Recognition of a barnase inhibitor by a nanobody

A surface that sets carboxylates beside hydrocarbon poses two problems at once. Nonpolar side chains gain from being covered, whereas charged ones pay for any water they lose unless a new partner replaces it. The barnase inhibitor from an unclassified Pseudanabaena presented such a surface, largely helical, to a nanobody of 117 residues.

Target sequence: MAKHITQLLPVKPLADQNTKIFYLDGREIQDKQSFLQKVAEVMQFPDYFGYNWDAFEECITDLDWCPAAQYILIYDYPEAFSTAEPEEWMIAYDILRLAVEYWQSTDTPLGVLLFGETLTDRTL

Starting binder sequence: QVQLVESGGGLVQAGDSLRLSCAASGRLSFSTYAGWFRQAPGKERERVASIFGKGAITDYADSVKGRFTISRDNAKRTLYLQMNTLKPEDTAVYYCAAERVVRGTYWGQGTQVTVSS

In silico complex, binder last:
């Protein structure tokens, strides 16, 4: 199986620091609703999470409820979403890119690893 | 409802300083991309300063570099513009802005800054 690994930004080398790793299994994620439900569960978003894209952007640039020295989100099988709802996928992708950039150049970076088999850099 | 409200404008003399504030309500914050823009009479709205990301990366229009400083306080959900050494050319309505991926740009109603010579 030839997987393409898309790294949105480099993650700091692991040291003796606390690293939070989130694993998102995308095999059953085919739309906006299932994505928001699963990512909220995996990343432990607070009860006030409103299950919309604005709420997702706010939560993934906050993370106060799960403090760490760095964060890694592993999103496996993203092509289930990207092929089923490509326009909503682009919004999710853009928010993930924004989040990586938001945390960049801080002491607490966020990395996102997308593990897709036929995924190109741009599924547009 | 999400709103941005500017304050701190007024009439001042050339060389004076002013500090503009922009308060966000609701769930909106300045944690991602935010900025100050201005529009003088008969001119297009122009970017004055912007701030982005947790690391607070800033950028300024050439006309204000060295005189203006953008900052934010995420706990208070407030964006600031410190304006030093004001010139008559800085006379404009100043707007704060915040960007979201889906909804685009949220704008305040603006605050007037008038710098007399």
């Amino acid at each position: 199986m030839a997987k393409h690994i898309t790294q949105l930004l480099p993650v700091k080398p692991l040291a003796d620091q606390n690293t939070k790793i989130f694993y998102l299994d995308g095999r059953e994620i085919q739309d906006k609703q299932s994505f928001l439900q699963k990512v909220a569960e995996v990343m432990q978003f607070p009860d006030y999470f409103g299950y919309n894209w604005d709420a997702f952007e706010e939560c993934i640039t906050d993370l106060d409820w799960c403090p760490a020295a760095q964060y890694i989100l592993i999103y496996d099988y993203p092509e289930a979403f990207s092929t089923a709802e490509p326009e909503e996928w682009m919004i999710a992708y853009d928010i993930l890119r924004l989040a990586v950039e938001y945390w960049q150049s801080t002491d607490t970076p966020l990395g996102v690893l997308l593990f897709g088999e036929t995924l190109t850099d741009r599924t547009l | 409802q999400v709103q941005l409200v500017e304050s701190g404008g007024g009439l001042v003399q050339a060389g004076d300083s002013l500090r503009l504030s922009c308060a966000a309500s609701g769930r909106l914050s300045f944690s991602t991309y935010a900025g100050w823009f201005r529009q003088a009479p008969g001119k297009e709205r122009e970017r004055v300063a912007s701030i982005f990301g947790k690391g607070a990366i800033t950028d300024y229009a050439d006309s204000v570099k060295g005189r203006f400083t953008i900052s934010r306080d995420n706990a208070k959900r407030t964006l600031y513009l410190q304006m030093n050494t004001l010139k008559p050319e800085d006379t404009a309505v100043y707007y704060c802005a915040a960007e979201r991926v889906v909804r685009g740009t949220y704008w305040g109603q603006g605050t007037q800054v008038t710098v007399s010579s």

Residues are numbered sequentially along each chain, not by an antibody scheme, and CDR1 to CDR3 are the binder's recognition loops. All structures and binding effects here were computed and would need experiments to confirm them. In each round, a script applied one or two swaps to the running best.

Round 1. The swaps T32V/Y33Q altered CDR1, where Thr32 lay against target Thr61 and Leu98, and Tyr33 had no lasting contact. The predicted outcome was a decline in binding, and the starting design was kept. The variant could not be placed reliably on the target, and this round alone could not divide the loss between the swaps.

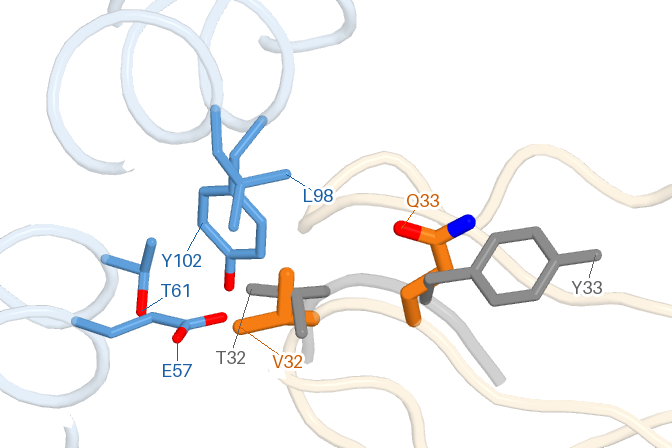
T32V/Y33Q near target Thr61, Leu98 and Tyr102, with old side chains in gray, new ones in orange and target residues in blue. Each close-up shows one of several predicted models, with close polar atoms joined by dashes; the text follows the consensus of the predictions, so the two can differ.

Round 2. L28Y/G53R replaced Leu28 of CDR1, which grazed target Glu58, and Gly53 of CDR2, which grazed target Tyr102. The pair rendered the binder far less potent in the model and was dropped. No dependable binding geometry emerged. Arginine may have needed room that the glycine position lacked, although the tyrosine could also have been responsible.

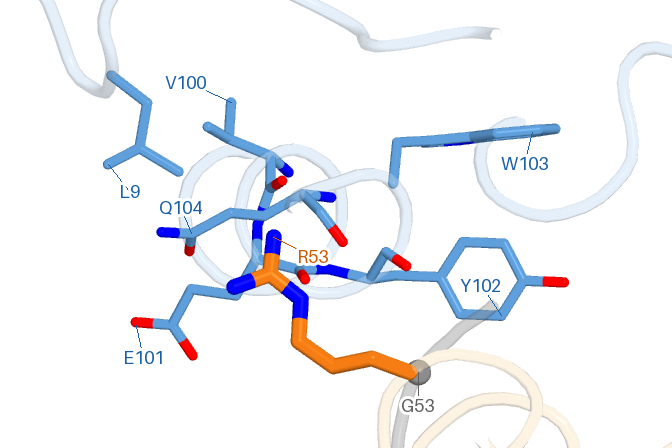
G53R, with the variant overlaid on the earlier design's pose, near target Glu101, Tyr102 and Trp103.

Round 3. T32V alone exchanged a hydroxyl for a methyl group on the binder residue touching target Thr61 and Leu98. Following this swap, the binder was expected to bind less tightly, so the starting design stood. Its placement was uncertain. Since threonine and valine are similar in shape, the hydroxyl may have been useful in this version of the loop.

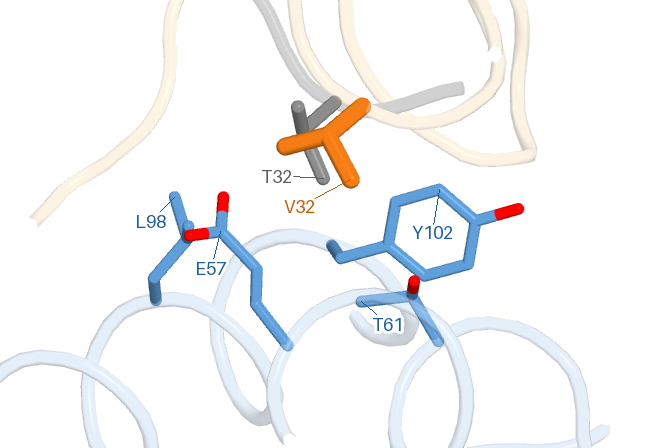
T32V beside target Glu57, Thr61, Leu98 and Tyr102.

Round 4. T32R/V101L changed the same threonine together with Val101 of CDR3, which rested on target Ile95 and hydrogen-bonded through its backbone to target Glu57. Applied to the running best, the pair strongly disfavored predicted binding and was discarded. New contacts could not be assigned. Both swaps added bulk, so crowding against the helices was plausible at either position.

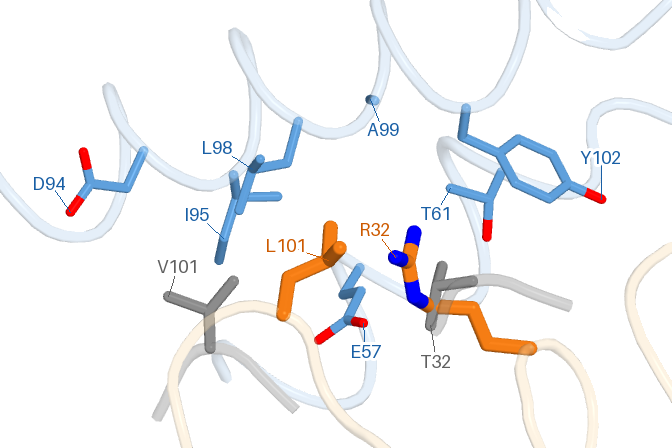
T32R/V101L among target Glu57, Thr61, Ile95 and Leu98.

Round 5. G53A/R100K involved binder Gly53, in glancing contact with target Tyr102, and Arg100 of CDR3, which formed salt bridges with target Glu57 and Glu58. For this pair, computed binding was lower, and neither swap was retained. The complex was poorly defined. Lysine may have spanned two carboxylates less well than arginine's broad guanidinium group, or position 53 may have had little tolerance for a side chain.

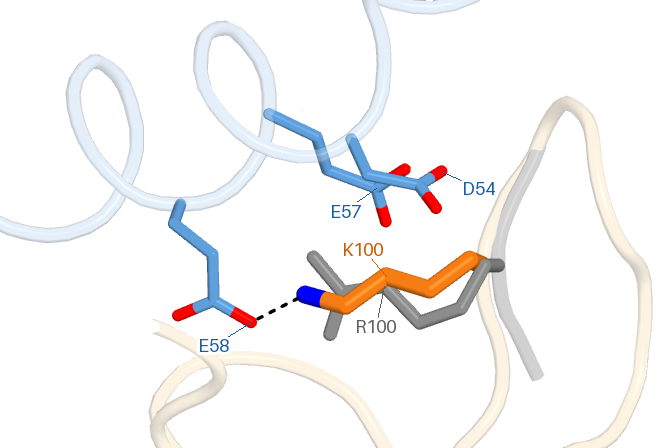
R100K with target Asp54, Glu57 and Glu58.

Round 6. S31K/T32V replaced CDR1 neighbors: Ser31, which lay against target Tyr102, and Thr32, against target Thr61 and Leu98. The model suggested that affinity was higher than before, and this became the running best. Lys31 formed a salt bridge with target Glu58 and hydrogen bonds to Thr61 and to the backbone of both residues, while Val32 covered target Leu98 and Tyr102. Binder Ser29 lost its hydrogen bond to Glu58, and Arg100 its contacts with that acid. Because T32V alone had been unfavorable, the gain pointed to lysine, whose long chain probably brought a positive charge within reach of several oxygens.

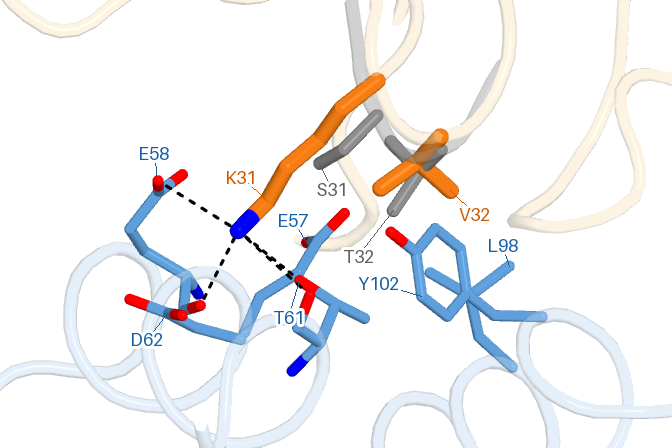
S31K/T32V with target Glu58, Thr61, Leu98 and Tyr102.

Round 7. S29K/R103K changed binder Ser29, now only brushing target Glu58, and Arg103 of CDR3, which was ion-paired with target Asp54. The predicted outcome was essentially no change, and the running best stayed. Lys29 made a salt bridge to Glu58, and Lys103 preserved the one to Asp54. The added ion pair may have merely repaid its cost in lost hydration, or the swaps may have offset each other.

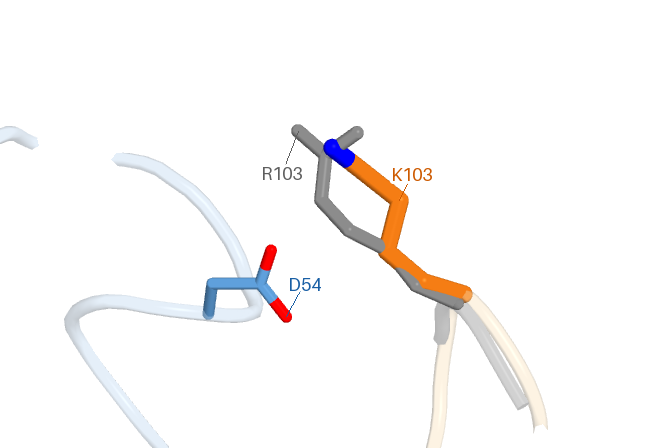
R103K beside target Asp54.

Round 8. F52V shortened the CDR2 residue that rested on target Leu98 and Glu101. It rendered the binder far less potent by prediction, and Phe52 was kept. Although no trustworthy structure resulted, the likely explanation was that a small, branched side chain could not cover the surface reached by the aromatic ring.

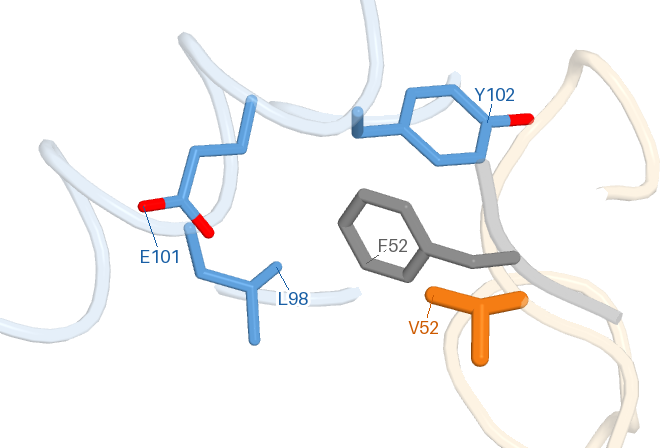
F52V near target Leu98, Glu101 and Tyr102.

Round 9. R27H/K31D replaced Arg27 of CDR1, which scarcely reached target Ala55, and Lys31, with its bonds to target Glu58 and Thr61. Following these swaps, the binder was expected to bind far less tightly, and they were abandoned. The variant had no well-defined placement. Repulsion between Asp31 and target Glu58 would fit round 6, but the histidine's share was not separated.

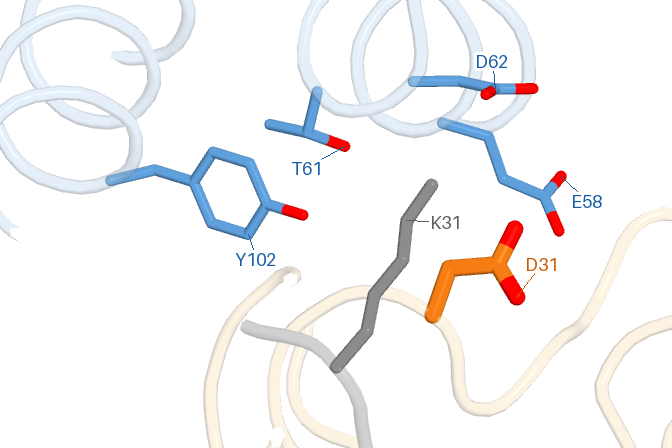
K31D with target Glu58, Thr61, Asp62 and Tyr102.

Round 10. E99H exchanged an acidic CDR3 residue that made only marginal contact with target Glu57. Applied to the running best, it favored modelled binding and was carried forward. His99 touched Glu57 just as lightly, so direct contact did not explain the gain. Elsewhere, binder Arg27 gained a salt bridge to target Asp54 as Arg103 lost its own, and binder Arg100 regained one to Glu58 while ceasing to press against Glu57. Removing a negative charge near this acidic patch may have eased repulsion.

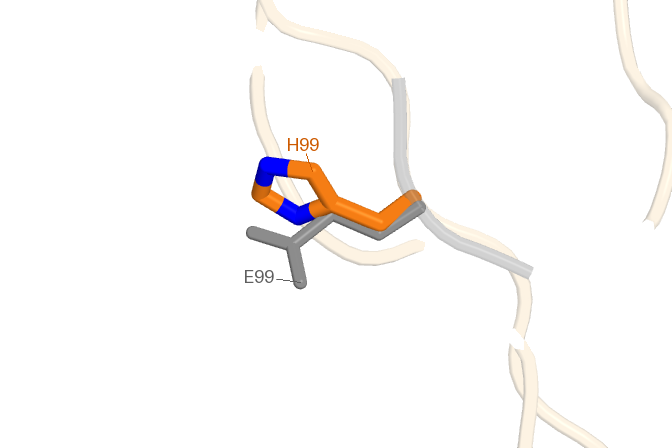
E99H, with no target residue close enough to be drawn.

Round 11. V32L/F52Y enlarged two binder residues that shared target Leu98: Val32, which also met Tyr102, and Phe52, which also met Glu101. Predicted binding was far lower, and the pair was rejected. Leu32 lay against target Glu57, Thr61 and Tyr102, while Tyr52 kept Glu101 and hydrogen-bonded to the backbone of Tyr102. Binder Arg100 added a salt bridge to Asp54. Both swapped residues had left Leu98, which suggested that the new polar bonds could not make up for lost nonpolar contact.

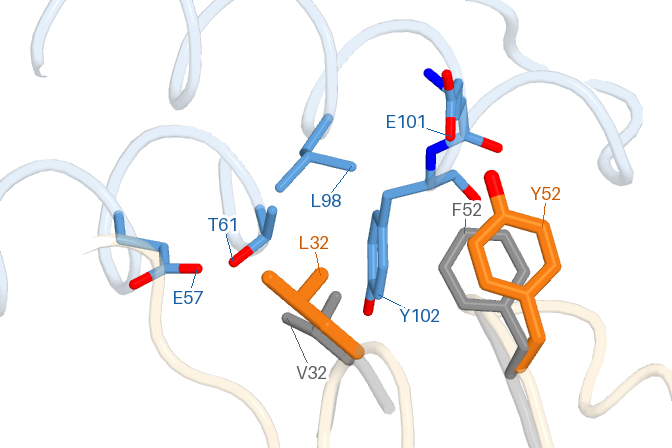
V32L/F52Y among target Thr61, Leu98, Glu101 and Tyr102.

Round 12. G55E gave a side chain to Gly55 of CDR2, whose backbone hydrogen-bonded to target Ser105. The model put affinity far lower than before, so glycine remained. Glu55 leaned on target Ser105 and Thr106 without that bond. Binder Lys54 lost its backbone bond to target Tyr102, and binder Ile57 lost contact with Ser105, although Arg100 gained a salt bridge to Asp54. Glycine probably allowed a close approach of the loop that glutamate disturbed.

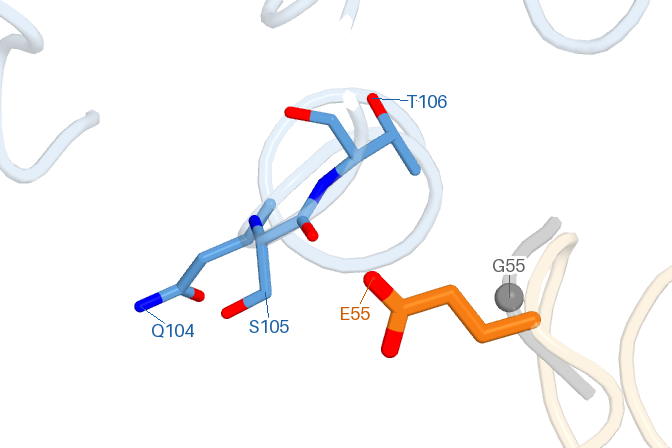
G55E beside target Gln104, Ser105 and Thr106.

Round 13. K54T replaced the CDR2 lysine that lay along target Tyr102, Trp103 and Thr106 and shared a backbone-to-backbone hydrogen bond with Tyr102. The computed outcome was a large decline, and Lys54 stayed. The variant's contacts were unresolved. Threonine may have been too short to cover that surface, though its branching or the loss of charge could also have mattered.

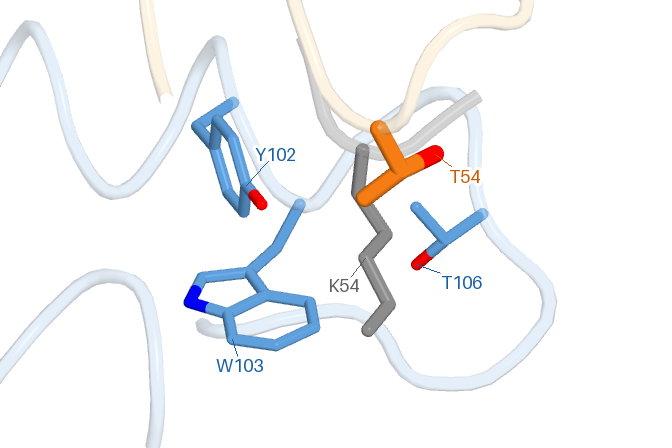
K54T with target Tyr102, Trp103 and Thr106.

Round 14. R27Q/F52H changed binder Arg27, ion-paired with target Asp54, and Phe52, seated on target Leu98 and Glu101. The swaps were predicted to render the binder far less potent and were not kept. Gln27 still touched Asp54 but formed no salt bridge, and His52 held no persistent contact. Binder Val32 lost target Tyr102, while Arg100 gained a bridge to Asp54 and packing against Glu57. A polar ring probably suited Leu98 poorly, but either swap could have contributed.

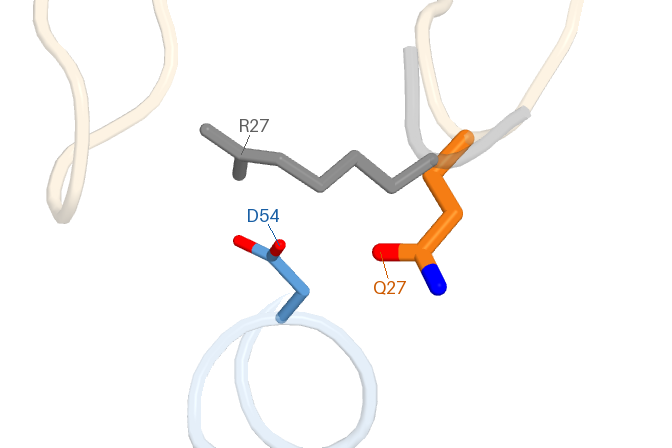
R27Q beside target Asp54.

Round 15. S29Y/Y33Q altered CDR1 at Ser29, which skimmed target Glu58, and Tyr33, which had no stable target partner. Following the swaps, the binder was expected to bind more tightly, and it became the running best. Tyr29 lay against Glu58 and hydrogen-bonded to target Glu57, while Gln33 found no lasting partner. Binder Lys31 and Arg100 lost their salt bridges to Glu58, and Lys31 its contact with Tyr102, but Arg100 now bridged to Asp54 and pressed against Glu57. Tyrosine's reach offered a plausible explanation, although an indirect contribution from Gln33 was not excluded.

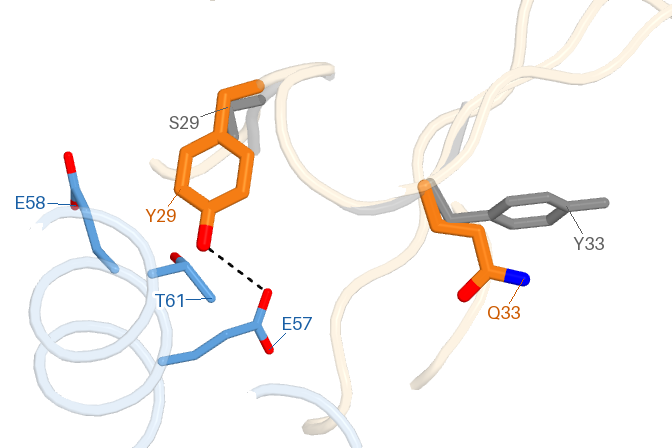
S29Y/Y33Q with target Glu57, Glu58 and Thr61.

Round 16. V32Y/F52Y replaced binder Val32, then touching target Thr61, Leu98 and Tyr102, and Phe52, touching Leu98, Glu101 and Tyr102. Applied to the running best, the pair strongly disfavored predicted binding and was set aside. No reliable complex was obtained. The larger side chains may have crowded their shared patch, but F52Y was also present in round 11 and could have accounted for both losses.

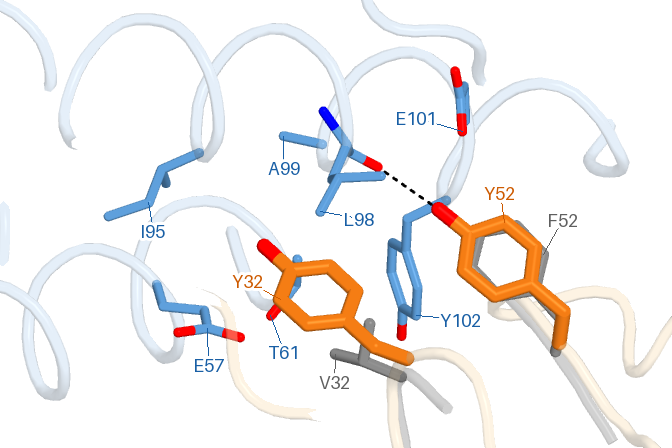
V32Y/F52Y among target Thr61, Leu98, Glu101 and Tyr102.

The best design overall came from round 15. It carried S29Y/S31K/T32V/Y33Q/E99H, had a confidently modelled interface and was predicted to bind far better than the starting nanobody.

Final binder sequence: QVQLVESGGGLVQAGDSLRLSCAASGRLYFKVQAGWFRQAPGKERERVASIFGKGAITDYADSVKGRFTISRDNAKRTLYLQMNTLKPEDTAVYYCAAHRVVRGTYWGQGTQVTVSS

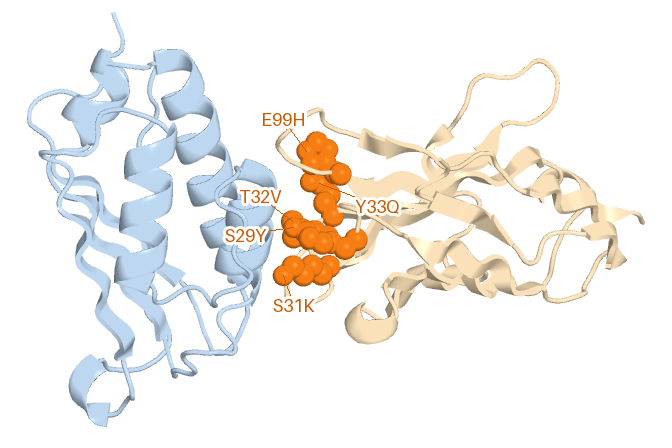
The whole final complex, with the target in pale blue, the binder in pale orange and side chains that differ from the start as orange spheres.

Opposite the target's acidic patch of Asp54, Glu57 and Glu58, the predictions favored long side chains bearing positive charge or hydrogen-bond donors. Binder Lys31 had the clearest support, and its hydrogen bonds to target Thr61 and the neighboring backbone outlasted its salt bridge. Binder Arg27 and Arg100 supplied the final ion pairs, histidine was preferred to glutamate at position 99, and Tyr29 was favored in company with Gln33. An extra salt bridge did not by itself signal better predicted binding.

Over the target's nonpolar surface, the predictions favored keeping phenylalanine at binder position 52 on Leu98, lysine at 54 along Tyr102 and Trp103, and glycine at 55 beside them. Binder Val101 covered target Ile95 and Leu98, and binder Val102 met Trp53. Val32 also lay on Leu98, but was favored only alongside Lys31. The changes to avoid were acids near the acidic patch, shorter residues at 52 or 54, and glutamate at 55. On the weaker evidence of paired swaps, the predictions also argued against bulk at 32, a side chain at 53 and a polar ring at 52.